# Side-chain swaps in a minibinder against a DUF6525 family protein

The target was a DUF6525 family protein from an uncultured Jannaschia species.

Target sequence: MTRERPDPSAELRASQARRRLMNEYDHLPAELRAWLATAKLQWAPRSAARAWRRALWRGLGRKRRALELMDALEAERIAREGLPYTPPGPDRP

Starting binder: SEKVTIRVDGLDIEVEKSKNPNAPYPYWARRVGGNQWVRLFYFASIEEAKEGARRFVKNFPELFRQ

The two are predicted to dock like this:
């Protein structure tokens, strides 16, 4: 039985980067992870974490209020910069 | 377009590639008949996205019951 050597280094680096991002995502608070899954922008996990901490501070630790502040922050960014993609529609993403 | 249906924890889940040319990780998932698309972060192929969808359904089942 003959085995091939591992994939090229570029493919390995891309795979490792994806794993690191998923690991960072997995260590976020559950409420933030759920929010990110349906967010309109593609947030880097560390950027989302910083915004979340600030939103919790502004909302006096109330998670429902912090999620509203995250929605507002995202809406402000979209208003300034636009979406960089066509958002999902009712029939297709 | 790339679209597959998988079964996870008793739910039928659509996994579909967005046609948006600017989406670096364009795969999304939704319960068949549902209204909520869930972004499958950090996947670049339909095969990765299928595995990611199974994980997301297990981690966030409430997002797939809408």
């Amino acid at each position: 039985m003959t085995r091939e050597r591992p994939d090229p280094s570029a493919e390995l680096r891309a795979s490792q980067a994806r794993r690191r991002l998923m690991n960072e995502y997995d260590h976020l608070p559950a409420e933030l992870r759920a929010w990110l899954a349906t967010a309109k922008l593609q947030w880097a996990p560390r950027s989302a974490a910083r915004a979340w901490r600030r939103a919790l501070w502004r909302g006096l630790g109330r998670k429902r209020r912090a999620l509203e502040l995250m929605d507002a922050l995202e809406a402000e960014r979209i208003a300034r910069e636009g979406l960089p993609y066509t958002p999902p529609g009712p029939d297709r993403p | 377009s790339e679209k597959v249906t998988i079964r996870v924890d008793g739910l039928d889940i659509e996994v579909e590639k967005s046609k948006n040319p600017n989406a670096p990780y364009p795969y999304w998932a939704r319960r068949v008949g549902g209204n909520q698309w869930v972004r499958l972060f950090y996947f670049a192929s339909i095969e990765e996205a299928k595995e990611g969808a199974r994980r997301f359904v297990k981690n966030f089942p409430e997002l797939f019951r809408q």

Every structure and binding effect described here was predicted by computation, and none was measured.

## A23K

Swapping Ala23 for lysine in a binder loop was predicted to boost binding greatly. Alanine had no steady contact, and lysine only grazed target Asp91. Nearby, binder Glu16 and Ser18 shifted from target Pro93 to Pro90, so the gain may have come from a repositioned target tail. This variant became the baseline.

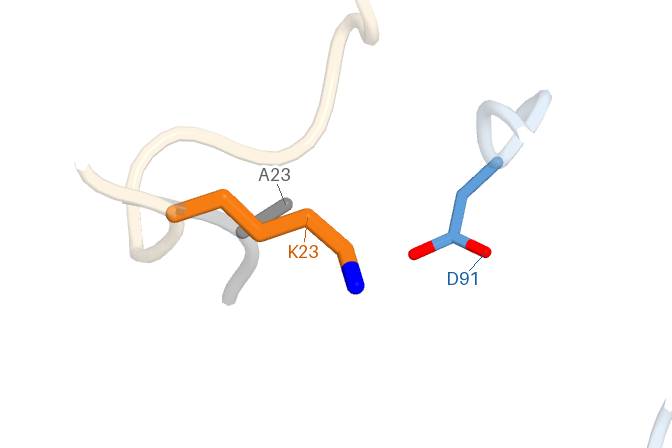
A23K beside target Asp91, with the old side chain gray, the new one orange and the target blue. In every panel, a dashed line is a polar contact in that particular model; the text goes by what most predictions agree on, which may be fewer bonds.

## F43V

Computed binding went down with the loop swap F43V. The binder's phenylalanine had rested against target Met22, whereas valine found no steady partner, probably because it was too short to reach that helix. Phe43 stayed.

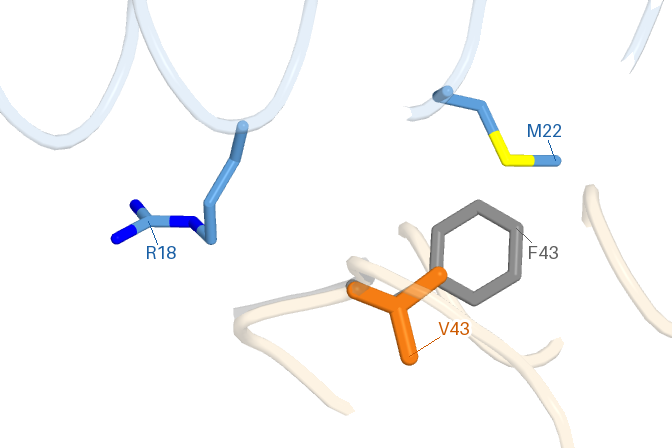
F43V with target Arg18 and Met22.

## P24I and W28Y

Together, P24I in a loop and W28Y in the third strand were predicted to be helpful. Binder Pro24 had only brushed target Gln42; isoleucine packed against it and added a backbone hydrogen bond. Tyrosine covered target Pro88, Gly89 and Pro90 as tryptophan had. Neither swap could be credited alone, and both entered the baseline.

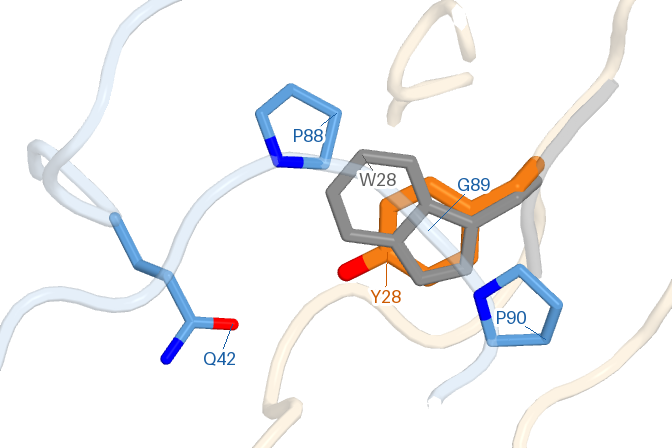
W28Y with target Gln42, Pro88, Gly89 and Pro90.

## Y42E

The loop swap Y42E was predicted to diminish binding severely. Binder Tyr42 had lain against target Leu21 and Met22, a greasy patch likely to suit a carboxylate poorly. The variant could not be placed reliably on the target and was dropped.

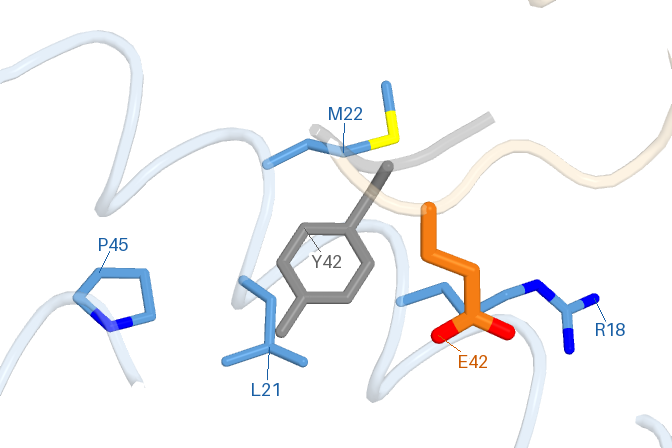
Y42E with target Arg18, Leu21, Met22 and Pro45.

## Y28H

With Y28H, computed binding fell steeply. Binder Tyr28 had packed along target Pro88 to Pro90, but histidine yielded no dependable model of the complex. Its smaller, more polar ring may have been a poor partner for prolines, and tyrosine was retained.

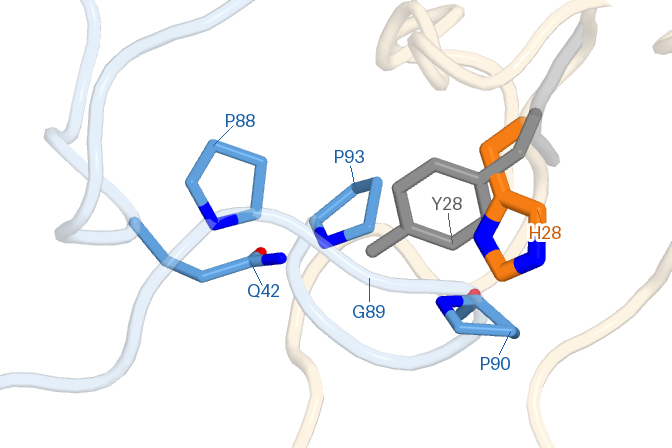
Y28H near target Pro88, Gly89 and Pro90.

## K23F

K23F was predicted to be very harmful. In the current baseline, binder Lys23 formed a salt bridge with target Asp91 and hydrogen bonds to the backbone of Pro87 and Gly89. Phenylalanine could offer neither and settled against target Gln42. Lysine was kept; its charged tip apparently held the tail as neither alanine nor phenylalanine could.

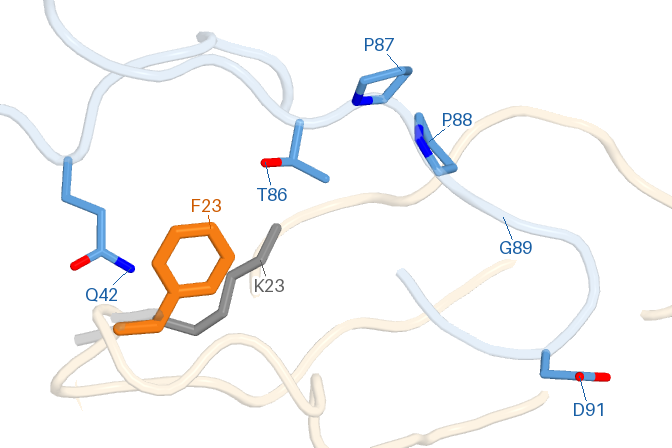
K23F with target Gln42, Pro87, Gly89 and Asp91.

## R39Y

The loop swap R39Y sent computed binding down sharply. Binder Arg39 had hydrogen-bonded to the backbone of target Leu36, Ala39 and Thr86. Tyrosine bonded to target Leu36 and Leu41 but lost touch with Thr86 and Pro88. Arginine, which stayed, probably used its several donors to tie the target's helix and tail together.

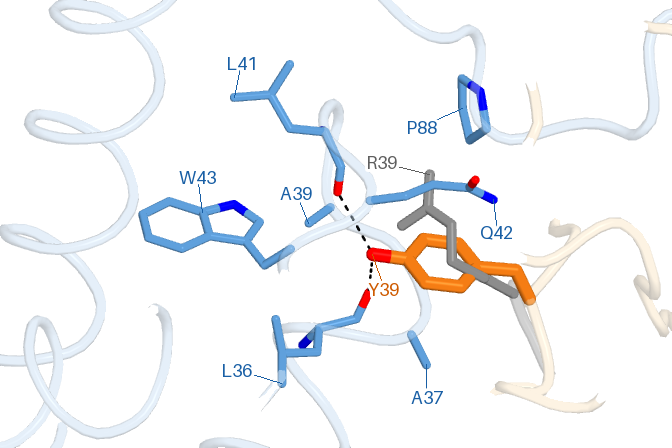
R39Y among target Leu36, Ala37, Ala39, Leu41 and Pro88.

## F60T

F60T, in a loop near the binder's end, was predicted to be harmless, leaving binding about the same. Phenylalanine had covered target Ala30, Arg33 and Ala34, while threonine scarcely reached Ala34. That packing seemed dispensable, but the baseline remained unchanged.

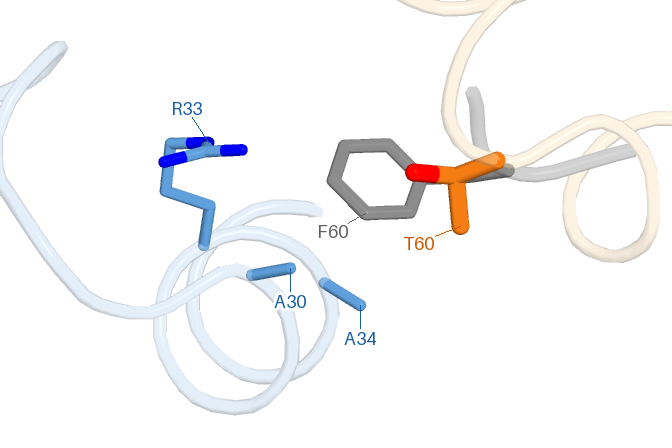
F60T with target Ala30, Arg33 and Ala34.

## Y28K

A large drop in computed binding followed Y28K, and the swap was discarded. As with histidine, no trustworthy bound arrangement emerged. Since both tryptophan and tyrosine had fitted, target Pro88 to Pro90 appeared to favor a broad aromatic face over a flexible, charged chain.

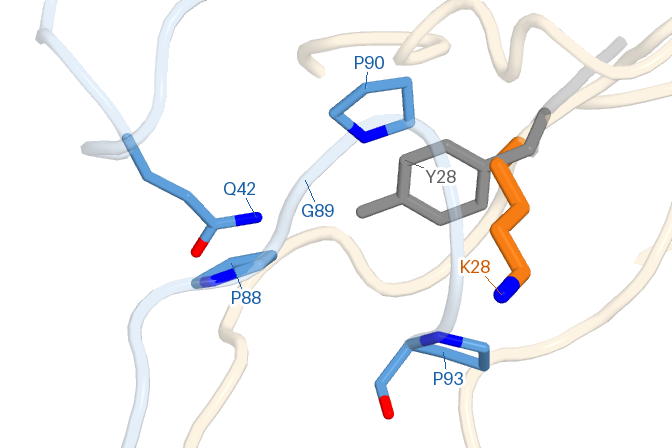
Y28K near target Pro88, Gly89 and Pro90.

## F41V and F43I

The paired loop swaps F41V and F43I were predicted to diminish binding greatly. At binder position 41, valine kept the contact with target Tyr25 but lost Pro45. Position 43 traded a faint contact with target Arg18 for one with Met22. Lost aromatic bulk was a plausible cause, though the effects could not be separated. Neither swap was kept.

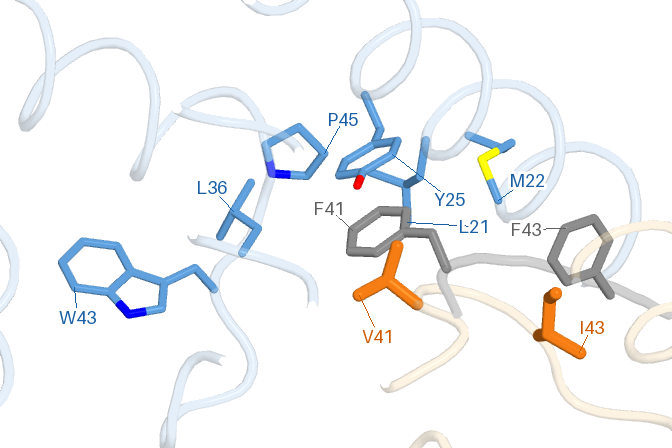
F41V and F43I with target Met22, Tyr25 and Pro45.

## I24Q and Q36N

Computed binding declined when the loop swaps I24Q and Q36N were combined. Binder Ile24 had held target Gln42, and binder Gln36 had leaned on target Thr38; neither replacement made a lasting contact. Either loss could have mattered, and the baseline stood.

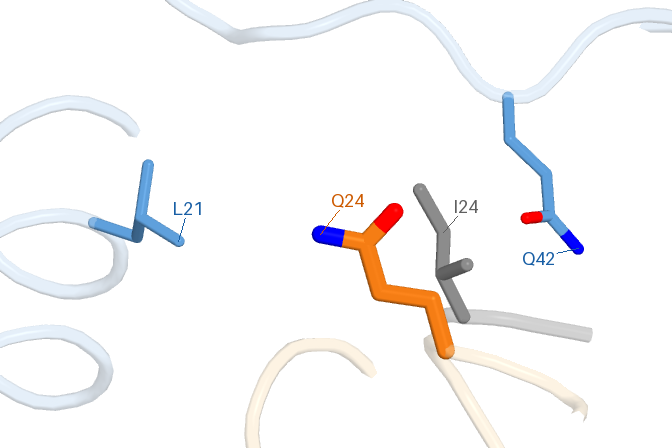
I24Q with target Leu21 and Gln42.

## S18A

The loop swap S18A was predicted to be harmful. Serine had packed against target Pro90 and hydrogen-bonded to its backbone, whereas alanine merely skimmed it. Binder Lys23 also lost its bonds to target Pro87 and Gly89, suggesting that the hydroxyl supported a wider network. Serine remained.

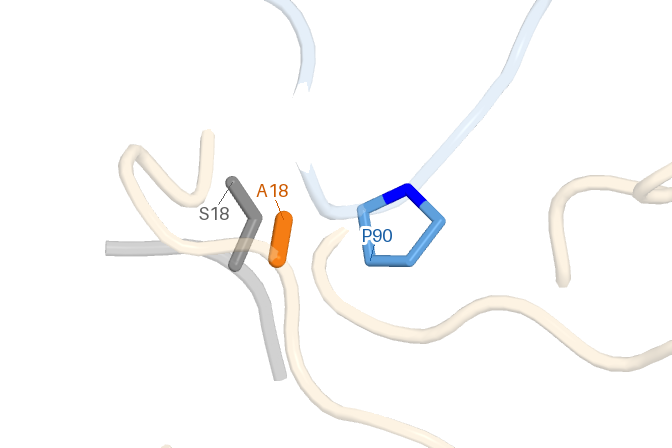
S18A beside target Pro90.

## E16L and F43L

Combining E16L, in the second strand, with F43L left computed binding essentially unchanged. Binder Leu16 still touched target Pro90 but lacked glutamate's salt bridge to Arg92. Binder Leu43 packed against target Arg18 and Leu21, where phenylalanine had made little contact. The effects may have been small or have cancelled, and neither swap was adopted.

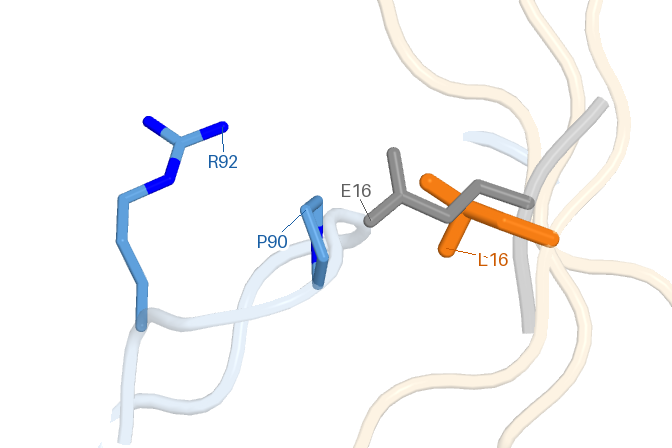
E16L with target Pro90 and Arg92.

## Y25V

Y25V, in a binder loop, was predicted to be strongly harmful. The tyrosine had packed against target Gln42 and Trp43 and hydrogen-bonded to the Trp43 backbone. Valine touched only the target's own Tyr25, presumably lacking the reach and hydroxyl for the former contacts. The variant was set aside.

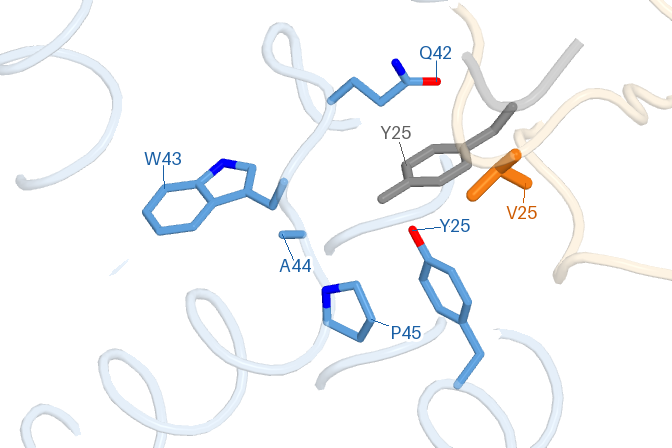
Binder Y25V with target Tyr25, Gln42 and Trp43.

## R39Q

R39Q lowered computed binding. Glutamine preserved the main-chain hydrogen bond with target Ala37 and gained a bond to Gln42, but gave up arginine's bonds to target Leu36, Ala39 and Thr86. As with tyrosine, new contacts apparently could not replace that network, so binder Arg39 stayed.

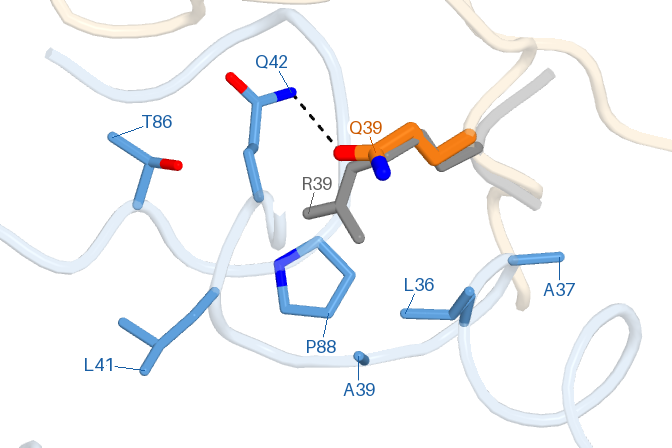
R39Q among target Leu36, Ala37, Ala39, Gln42 and Thr86.

## K19S

The loop swap K19S was predicted to boost binding. Lysine had grazed target Pro90, and serine only grazed Arg92. Elsewhere, binder Tyr42 left target Leu21 and Met22 to hydrogen-bond with Asp26, and binder Phe43 packed against target Arg18. Removing a positive charge near target Arg92 may have helped, but the local contacts did not explain the gain. The swap joined the baseline.

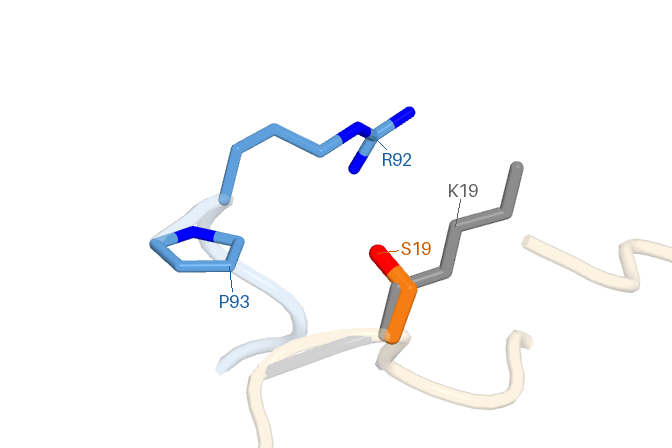
K19S with target Arg92 and Pro93.

## R39M and Y42K

Computed binding went far down with R39M and Y42K together. Methionine retained the main-chain bond with target Ala37 but none of arginine's other hydrogen bonds. At binder position 42, lysine lay against target Arg18 and Leu21 instead of Tyr25 and Asp26. Both changes may have contributed, and neither was carried forward.

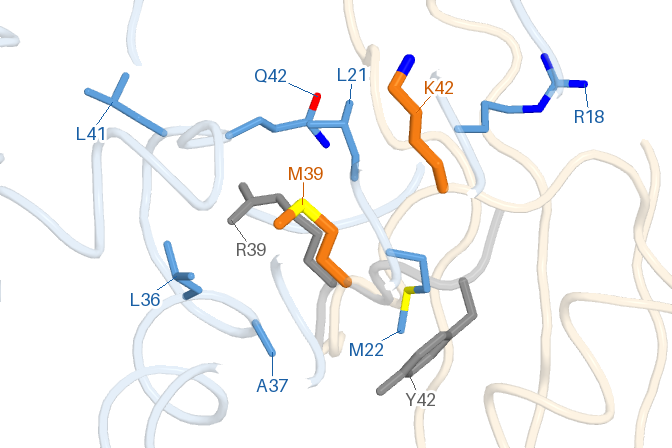
R39M and Y42K with target Arg18, Leu21, Ala37 and Gln42.

## The design with K19S, A23K, P24I and W28Y

The best design overall carried these four swaps. Its computed binding was far above that of the starting binder, and its interface was modelled with confidence.

Final binder: SEKVTIRVDGLDIEVEKSSNPNKIYPYYARRVGGNQWVRLFYFASIEEAKEGARRFVKNFPELFRQ

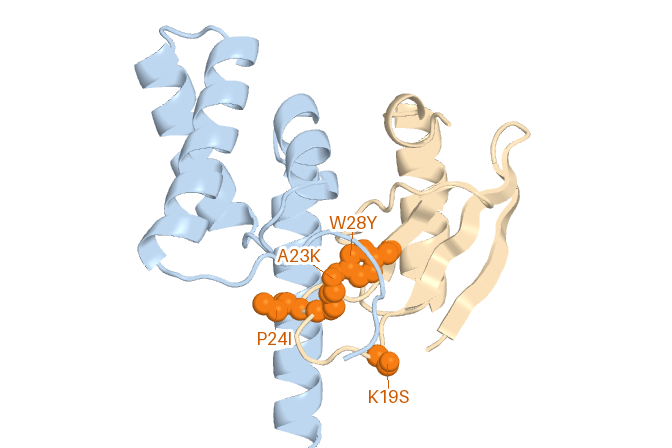
The final complex, with the target pale blue, the binder pale orange and the changed side chains as orange spheres.

## What the predictions favored

Along the target's proline-rich tail, the predictions favored a large aromatic ring at binder position 28, with hydrogen bonds from Ser18 and Lys23, and serine over lysine at 19. Binder Arg39 linked that tail to the target backbone around Leu36 and outperformed every replacement tried.

The target's Gln42 and Trp43 loop suited binder Tyr25, while its helical surface suited tyrosine at binder position 42 and a hydrophobic side chain larger than valine at 43. Binder Ile24 and Phe41 also looked useful, though only on the evidence of paired swaps, and position 60 tolerated threonine.

The binder changes to avoid, by these predictions, were histidine or lysine at 28, glutamate at 42, valine at 25 or 43, and loss of the side chains at 18, 23 and 39 that hydrogen-bonded to the target's backbone.